# Mutations in an antibody Fv directed at a bacterial ThiS family protein

The starting design is an antibody Fv modelled against a putative bacterial ThiS family domain protein, where it sits across a largely helical surface. Every structure and binding outcome described here comes from computation, not from measurement.

Target sequence: MTPSGGLAMNIVLSGVLQKYAQYQREHSLAAETVQEAIQLLVGRFPAMGNVLLDSAGHPRKVHRMFLNGHQISPEQVGQCVKQEDRLEILTAIAGG

Starting design: VH: QVQLVQSGAEVKKPGSSVKVSCKASGGTFSQDLISWVRQAPGQGLEYLGWIVITLDDTKYNEKFKGRVTITADKSTSTAYMELSSLRSEDTAVYYCARSDEIDGYVYPFAYWGQGTMVTVSS VL: DVVMTQSPLSLPVTLGQPASISCRSSQSLSLRSGVIFLYWFQQRPGQSPRRLIYKASSRDSGVPDRFSGSGSGTDFTLKISRVEAEDVGVYYCMQSLLGPYTFGQGTKLEIK

Computed backbone of the complex, before any changes:
Amino acid sequence: MTPSGGLAMNIVLSGVLQKYAQYQREHSLAAETVQEAIQLLVGRFPAMGNVLLDSAGHPRKVHRMFLNGHQISPEQVGQCVKQEDRLEILTAIAGG
Amino acid sequence: QVQLVQSGAEVKKPGSSVKVSCKASGGTFSQDLISWVRQAPGQGLEYLGWIVITLDDTKYNEKFKGRVTITADKSTSTAYMELSSLRSEDTAVYYCARSDEIDGYVYPFAYWGQGTMVTVSS
Amino acid sequence: DVVMTQSPLSLPVTLGQPASISCRSSQSLSLRSGVIFLYWFQQRPGQSPRRLIYKASSRDSGVPDRFSGSGSGTDFTLKISRVEAEDVGVYYCMQSLLGPYTFGQGTKLEIK
Repeated sequence: MTPSGGLAMNIVLSGVLQKYAQYQREHSLAAETVQEAIQLLVGRFPAMGNVLLDSAGHPRKVHRMFLNGHQISPEQVGQCVKQEDRLEILTAIAGG
Repeated sequence: QVQLVQSGAEVKKPGSSVKVSCKASGGTFSQDLISWVRQAPGQGLEYLGWIVITLDDTKYNEKFKGRVTITADKSTSTAYMELSSLRSEDTAVYYCARSDEIDGYVYPFAYWGQGTMVTVSS
Repeated sequence: DVVMTQSPLSLPVTLGQPASISCRSSQSLSLRSGVIFLYWFQQRPGQSPRRLIYKASSRDSGVPDRFSGSGSGTDFTLKISRVEAEDVGVYYCMQSLLGPYTFGQGTKLEIK
């Protein structure tokens, strides 16, 4: 049985990325790692996978990720997350 | 009442192209996707790719390396799959399938078209 | 690519008896949220495939309760508690966690 609401972490999307998530900025997800949180987000919004991930399934370097304000690299997505952790995903502005 | 209606059977020569249509009707799904698979006679299912019609966003199986092009026409709710440089081994029934959305997650292959037989022969 | 391996590939069954089909994936398909990106499809002779099970164990609408799915991680099972004549066909598992989507080889269920 899933504990009520207490295990959720949050992904916060920059305005550019919100288009691919029905224009929703914040997403509450029950995940143990950053990678799992991204996989759950893609499960909700398949088109986000093409935007966020390269062909090998790793986050594209154009996106900067901040876990609780601290930048993490695509190689660090195996990092554990806790309840109420906040992962911000910011995209460098592409002209198209 | 979700329905997927595909275009009719085709006979093609090697080296040509085929474009199969898939018209979706019923229901509105904001992050819905249309997926394409094929099935050679007596064989299993092989995934080709998908499109999210509302975003014109596609993903392809790398196995087909530029031979498959998936497009859509939002105004008619129709997806298209074009396979180029046809070979005899491309003889198969081609299916489209539409996702559903359950508890916020998109699950593929919820509704299937009737299939389109494409025969490649000299 | 995630490799999906079904067993057995041919399954002759006596009417009214149970049937069990195994599917093994090369990578875990389970997430902590309870979302499992594993599906079962039935293809009756001459027909399009039909999704029976999503999330490894959730039956689609209109699927008889004699069909049940179970499993997590890399090992999944489809069971038919009492096989009926209409159950003849080929059964496929599939995953959607990582692209490309991949299917098992299929299990042909036949009545003895």

Residues are numbered sequentially along each chain, and those marked heavy or light belong to the antibody. At the centre of the site, heavy Tyr105 of CDR-H3 lies against target Leu40, Gly43 and Arg44, while heavy Val106 meets target Pro46 and shares a main-chain hydrogen bond with Gly43.

To one side, heavy Gln31 and Leu33 of CDR-H1 touch target Gln22 and Pro46, respectively. In CDR-H2, heavy Leu55 rests on target Lys19 and Tyr20, and heavy Asp57 and Thr58 hydrogen-bond to target Asn50. On the other side, light Leu31 and Val35 of CDR-L1 converge on target Leu40, and light Arg32 forms a salt bridge with target Glu32.

## Light Leu31Val

Light Leu31Val gives a large predicted loss relative to the starting design. The leucine lies against target Glu36, Gln39 and Leu40, whereas the valine design cannot be placed reliably. Valine is also hydrophobic, but it is shorter and branches nearer the backbone, so it may fit this helix less well.

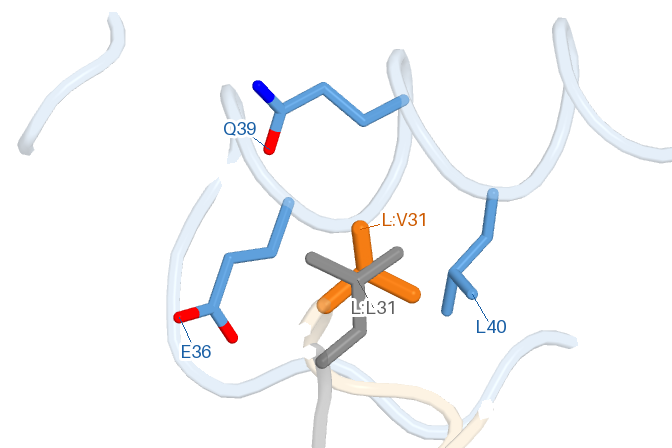
Light Leu31Val laid onto the earlier pose, with the old side chain in gray, the new in orange, and target Glu36, Gln39 and Leu40 in blue. The close-ups each come from a single predicted structure, whose polar contacts are dashed; the text follows the consensus of the predictions, so the two can differ.

## Heavy Ile53Arg

Heavy Ile53Arg brings a predicted gain and is carried forward. Neither side chain at this CDR-H2 position makes a consistent contact with the target, so the contacts do not explain the result.

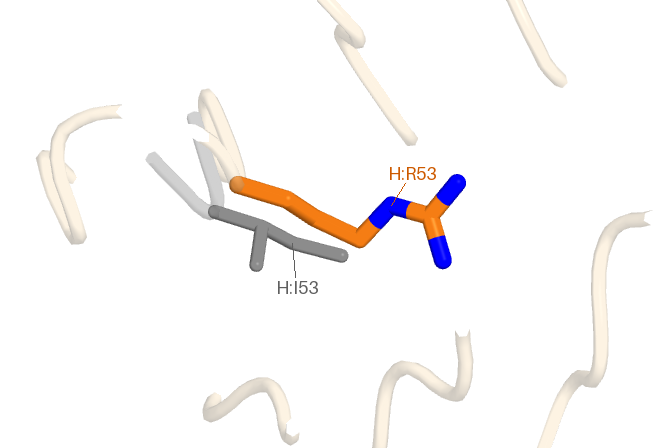
Heavy Ile53Arg, with no target residue near enough to draw.

## Heavy Tyr105His

With heavy Tyr105His, the predicted loss against the best design so far is large. Tyrosine spans target Leu40, Gly43 and Arg44, and histidine yields no dependable binding mode. A glycine in a helix leaves a shallow surface on which a broad ring can lie, and the smaller, more polar imidazole probably covers it poorly.

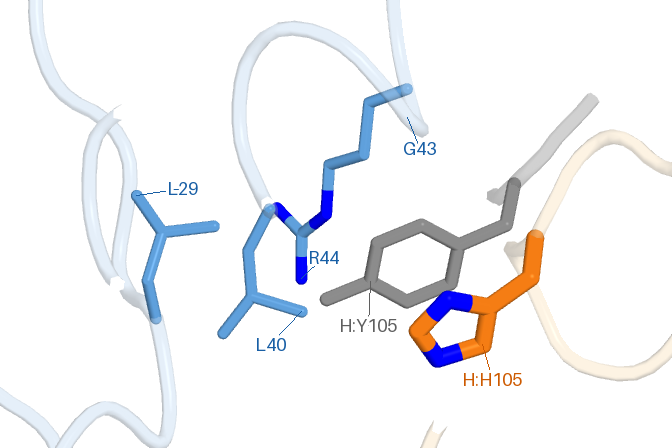
Heavy Tyr105His overlaid on the earlier pose, with target Leu29, Leu40, Gly43 and Arg44.

## Light Leu31Arg

Light Leu31Arg produces a large predicted loss. In the best design so far, leucine contacts target Glu36 and Leu40; with arginine, the arrangement of the complex is uncertain. Although arginine could in principle pair with the glutamate, this result and that for valine suggest a need for leucine's particular nonpolar shape.

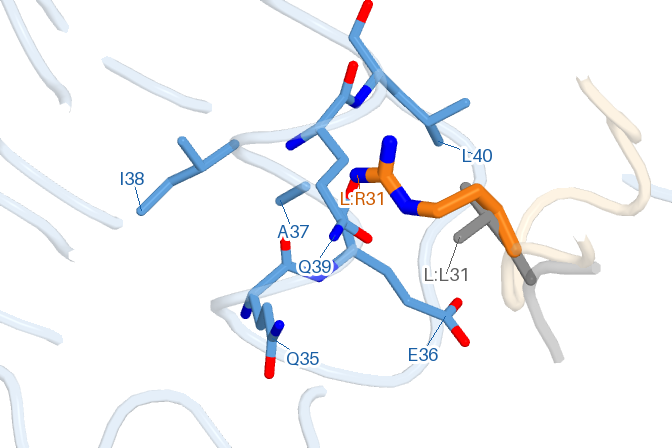
Light Leu31Arg overlaid on the earlier pose, with the target segment from Gln35 to Leu40.

## Light Arg32Lys + Ser58Asn

Light Arg32Lys + Ser58Asn yields a predicted gain, and both mutations join heavy Ile53Arg in the best design so far. Before the change, light Arg32 lies against target Glu32 and Glu36, with a backbone hydrogen bond to the latter. Lysine keeps these contacts and adds target Thr33, while neighbouring light Ser33 gains its own backbone hydrogen bond to target Glu36.

Lysine may let the loop settle more closely while retaining a positive charge beside the acidic patch. Light position 58, in CDR-L2, has no lasting target contact in either form, but the two mutations come together and neither can take sole credit.

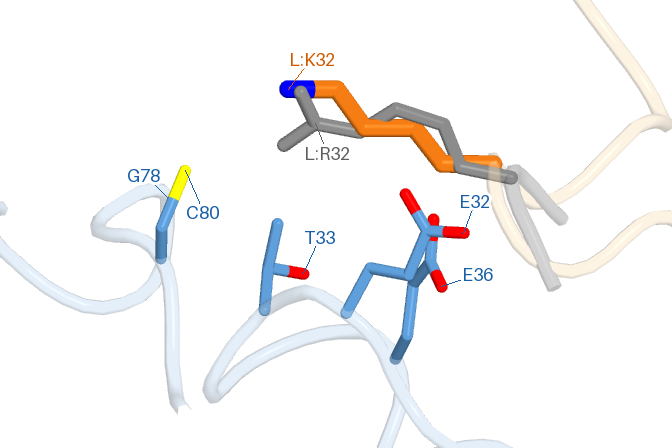
Light Arg32Lys with target Glu32, Thr33, Glu36, Gly78 and Cys80.

## Light Leu31Val beside Lys32

Applied to the updated design, light Leu31Val results in a large predicted loss. Valine still touches target Glu36 and Leu40, but the antibody shifts. Light Lys32 loses its backbone hydrogen bond to target Glu36, heavy Gln31 leaves target Pro46, and heavy Asp57 leaves target Ala47. The shorter side chain may keep its local contacts only at the expense of the fit elsewhere.

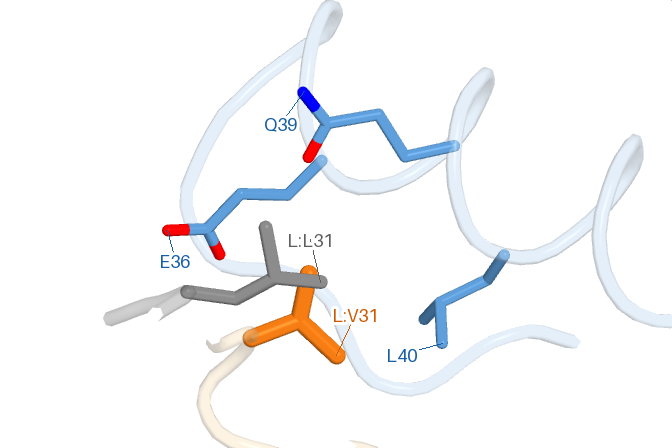
Light Leu31Val with target Glu36, Gln39 and Leu40.

## Heavy Asp57Ser

Heavy Asp57Ser incurs a large predicted loss. Aspartate sits against target Ala47 and hydrogen-bonds to Asn50, while the serine design has no well-defined placement. Serine can form hydrogen bonds too, but it is shorter and uncharged, and probably makes a poorer partner for the asparagine amide.

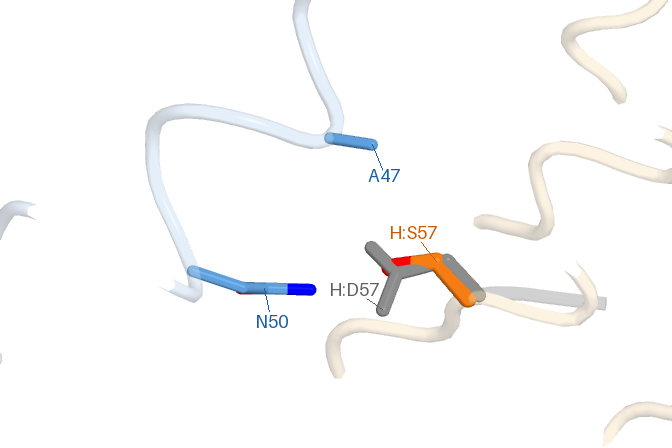
Heavy Asp57Ser overlaid on the earlier pose, with target Ala47 and Asn50.

## Heavy Gly104Lys + light Val35Thr

The outcome of heavy Gly104Lys + light Val35Thr is a predicted loss. Glycine only grazes target Arg44, whereas lysine lies against it and brings two positive charges together. Threonine keeps valine's contact with target Leu40 but replaces a methyl group with a hydroxyl near this nonpolar residue.

Added bulk, charge repulsion or added polarity could each contribute. New contacts from heavy Asp57 to target Asn50 and from light Ser33 to the backbone of target Ala30 do not compensate.

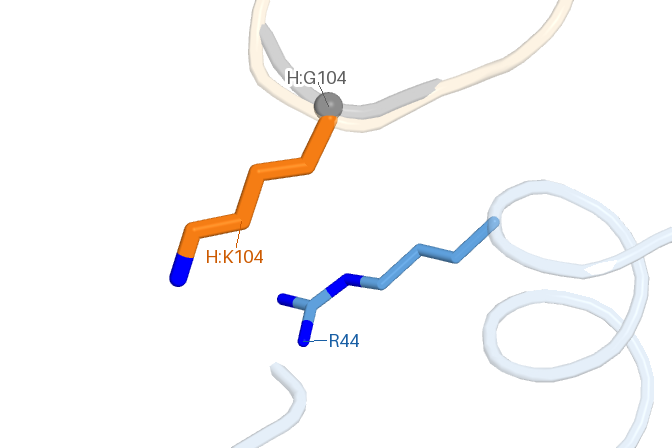
Heavy Gly104Lys with target Arg44.

## Heavy Asp103Arg

Heavy Asp103Arg leads to a predicted loss. Both residues make only marginal contact with target Arg44, so direct packing offers no explanation. Reversing a negative charge near that arginine may be unfavorable even at a distance.

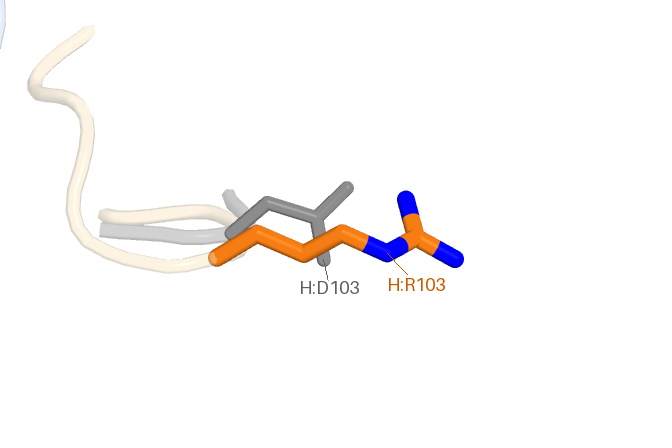
Heavy Asp103Arg, with no target residue close enough to be shown.

## Heavy Gly104Trp

For heavy Gly104Trp, the result is a large predicted loss. Glycine's faint contact with target Arg44 gives way to a complex that cannot be modelled with confidence. The bulky indole, or the loss of glycine's backbone freedom, may disturb the loop that presents heavy Tyr105 and Val106.

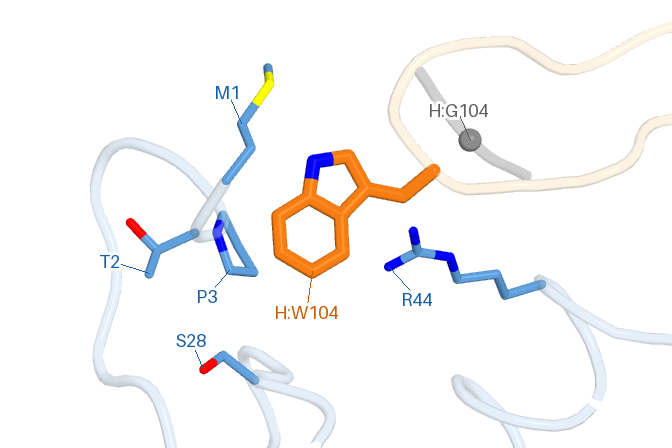
Heavy Gly104Trp with target Met1, Thr2, Pro3, Ser28 and Arg44.

## Heavy Val106Leu

Heavy Val106Leu causes a large predicted loss. Valine rests on target Pro46 while its main chain bonds to that of target Gly43; with leucine, no convincing orientation emerges. Such a bond requires the two backbones to approach closely, which a longer side chain may prevent.

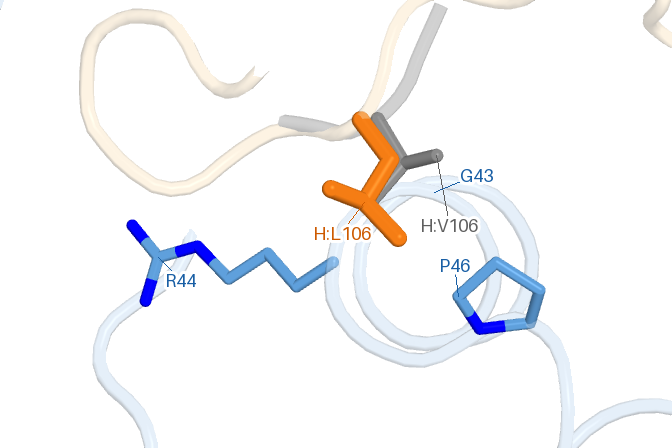
Heavy Val106Leu with target Gly43, Arg44 and Pro46.

## Heavy Gly104Glu

Heavy Gly104Glu registers a predicted loss. Glutamate forms a salt bridge with target Arg44, which glycine scarcely reaches, so complementary charge is not enough here. The cost of fitting a long side chain into this loop plausibly outweighs the ion pair.

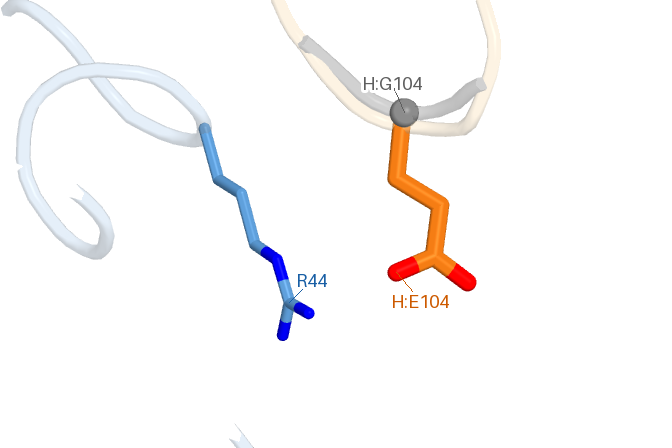
Heavy Gly104Glu with target Arg44.

## Heavy Gln31Tyr + light Ser33Tyr

Together, heavy Gln31Tyr + light Ser33Tyr give a large predicted loss. In the best design so far, the glutamine lies against target Phe45 and Pro46, and the serine has a backbone hydrogen bond to target Glu36. With both tyrosines, the antibody finds no reliable position. Either ring might crowd its side of the interface, but their effects cannot be separated.

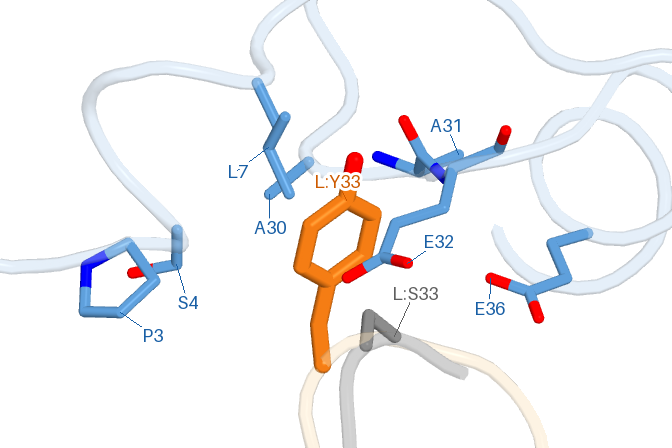
Light Ser33Tyr overlaid on the earlier pose, with target residues including Ala30, Ala31, Glu32 and Glu36.

## Light Pro100Thr

Light Pro100Thr delivers a predicted gain and is retained. This CDR-L3 position has no persistent target contact before or after. Elsewhere, heavy Asp57 gains packing against target Asn50, while heavy Leu33 and Lys59 lose theirs against target Pro46 and Asn50, respectively. Removing proline may let the loops adjust, but these changes do not clearly account for the gain.

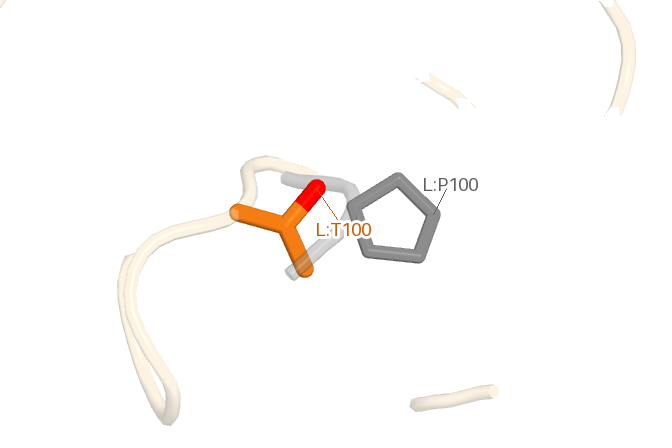
Light Pro100Thr, with no target residue near enough to appear.

## Heavy Gly104Ala

Heavy Gly104Ala leaves predicted binding essentially unchanged, and glycine is kept. Where glycine merely brushes target Arg44, alanine contacts both Arg44 and Met1, and heavy Lys59 gains a hydrogen bond to target Asn50. Set beside lysine, tryptophan and glutamate, alanine suggests that this position tolerates a small side chain but gains little from extra contact.

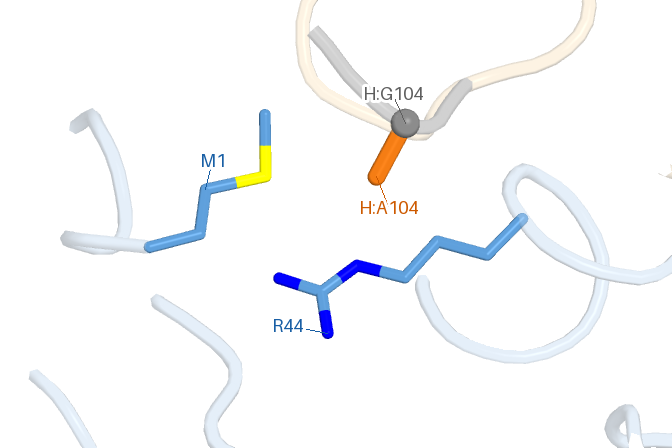
Heavy Gly104Ala with target Met1 and Arg44.

## Heavy Ile53Arg + light Arg32Lys + light Ser58Asn + light Pro100Thr

The best design overall carries these four mutations. It shows a large predicted gain over the start, and its interface is modelled with confidence.

Final design: VH: QVQLVQSGAEVKKPGSSVKVSCKASGGTFSQDLISWVRQAPGQGLEYLGWIVRTLDDTKYNEKFKGRVTITADKSTSTAYMELSSLRSEDTAVYYCARSDEIDGYVYPFAYWGQGTMVTVSS VL: DVVMTQSPLSLPVTLGQPASISCRSSQSLSLKSGVIFLYWFQQRPGQSPRRLIYKASNRDSGVPDRFSGSGSGTDFTLKISRVEAEDVGVYYCMQSLLGTYTFGQGTKLEIK

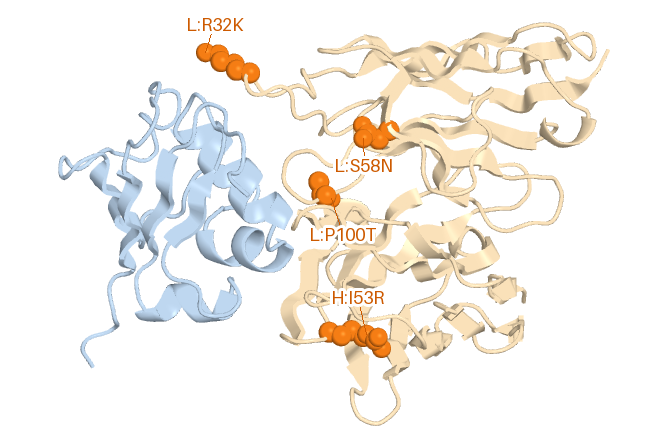
The whole final complex, with the target in pale blue, the antibody in pale orange and the side chains that differ from the start as orange spheres.

The predictions favor a binder that preserves a close fit along the target surface from Glu36 to Asn50. This means a broad aromatic ring at heavy Tyr105, compact valine at heavy 106 beside target Pro46, leucine at light 31 against target Leu40, and aspartate at heavy 57 to hydrogen-bond with target Asn50. Heavy 104 is best kept as glycine or alanine, and heavy 103 fares better as aspartate than as arginine.

The predicted gains lie around this core: lysine at light 32 beside target Glu32 and Glu36, tested only with light Asn58, and the apparently indirect effects of heavy Arg53 and light Thr100. The predictions disfavor resizing the core side chains even conservatively, placing long or bulky residues at heavy 104 whatever their charge, and introducing tyrosines together at heavy 31 and light 33.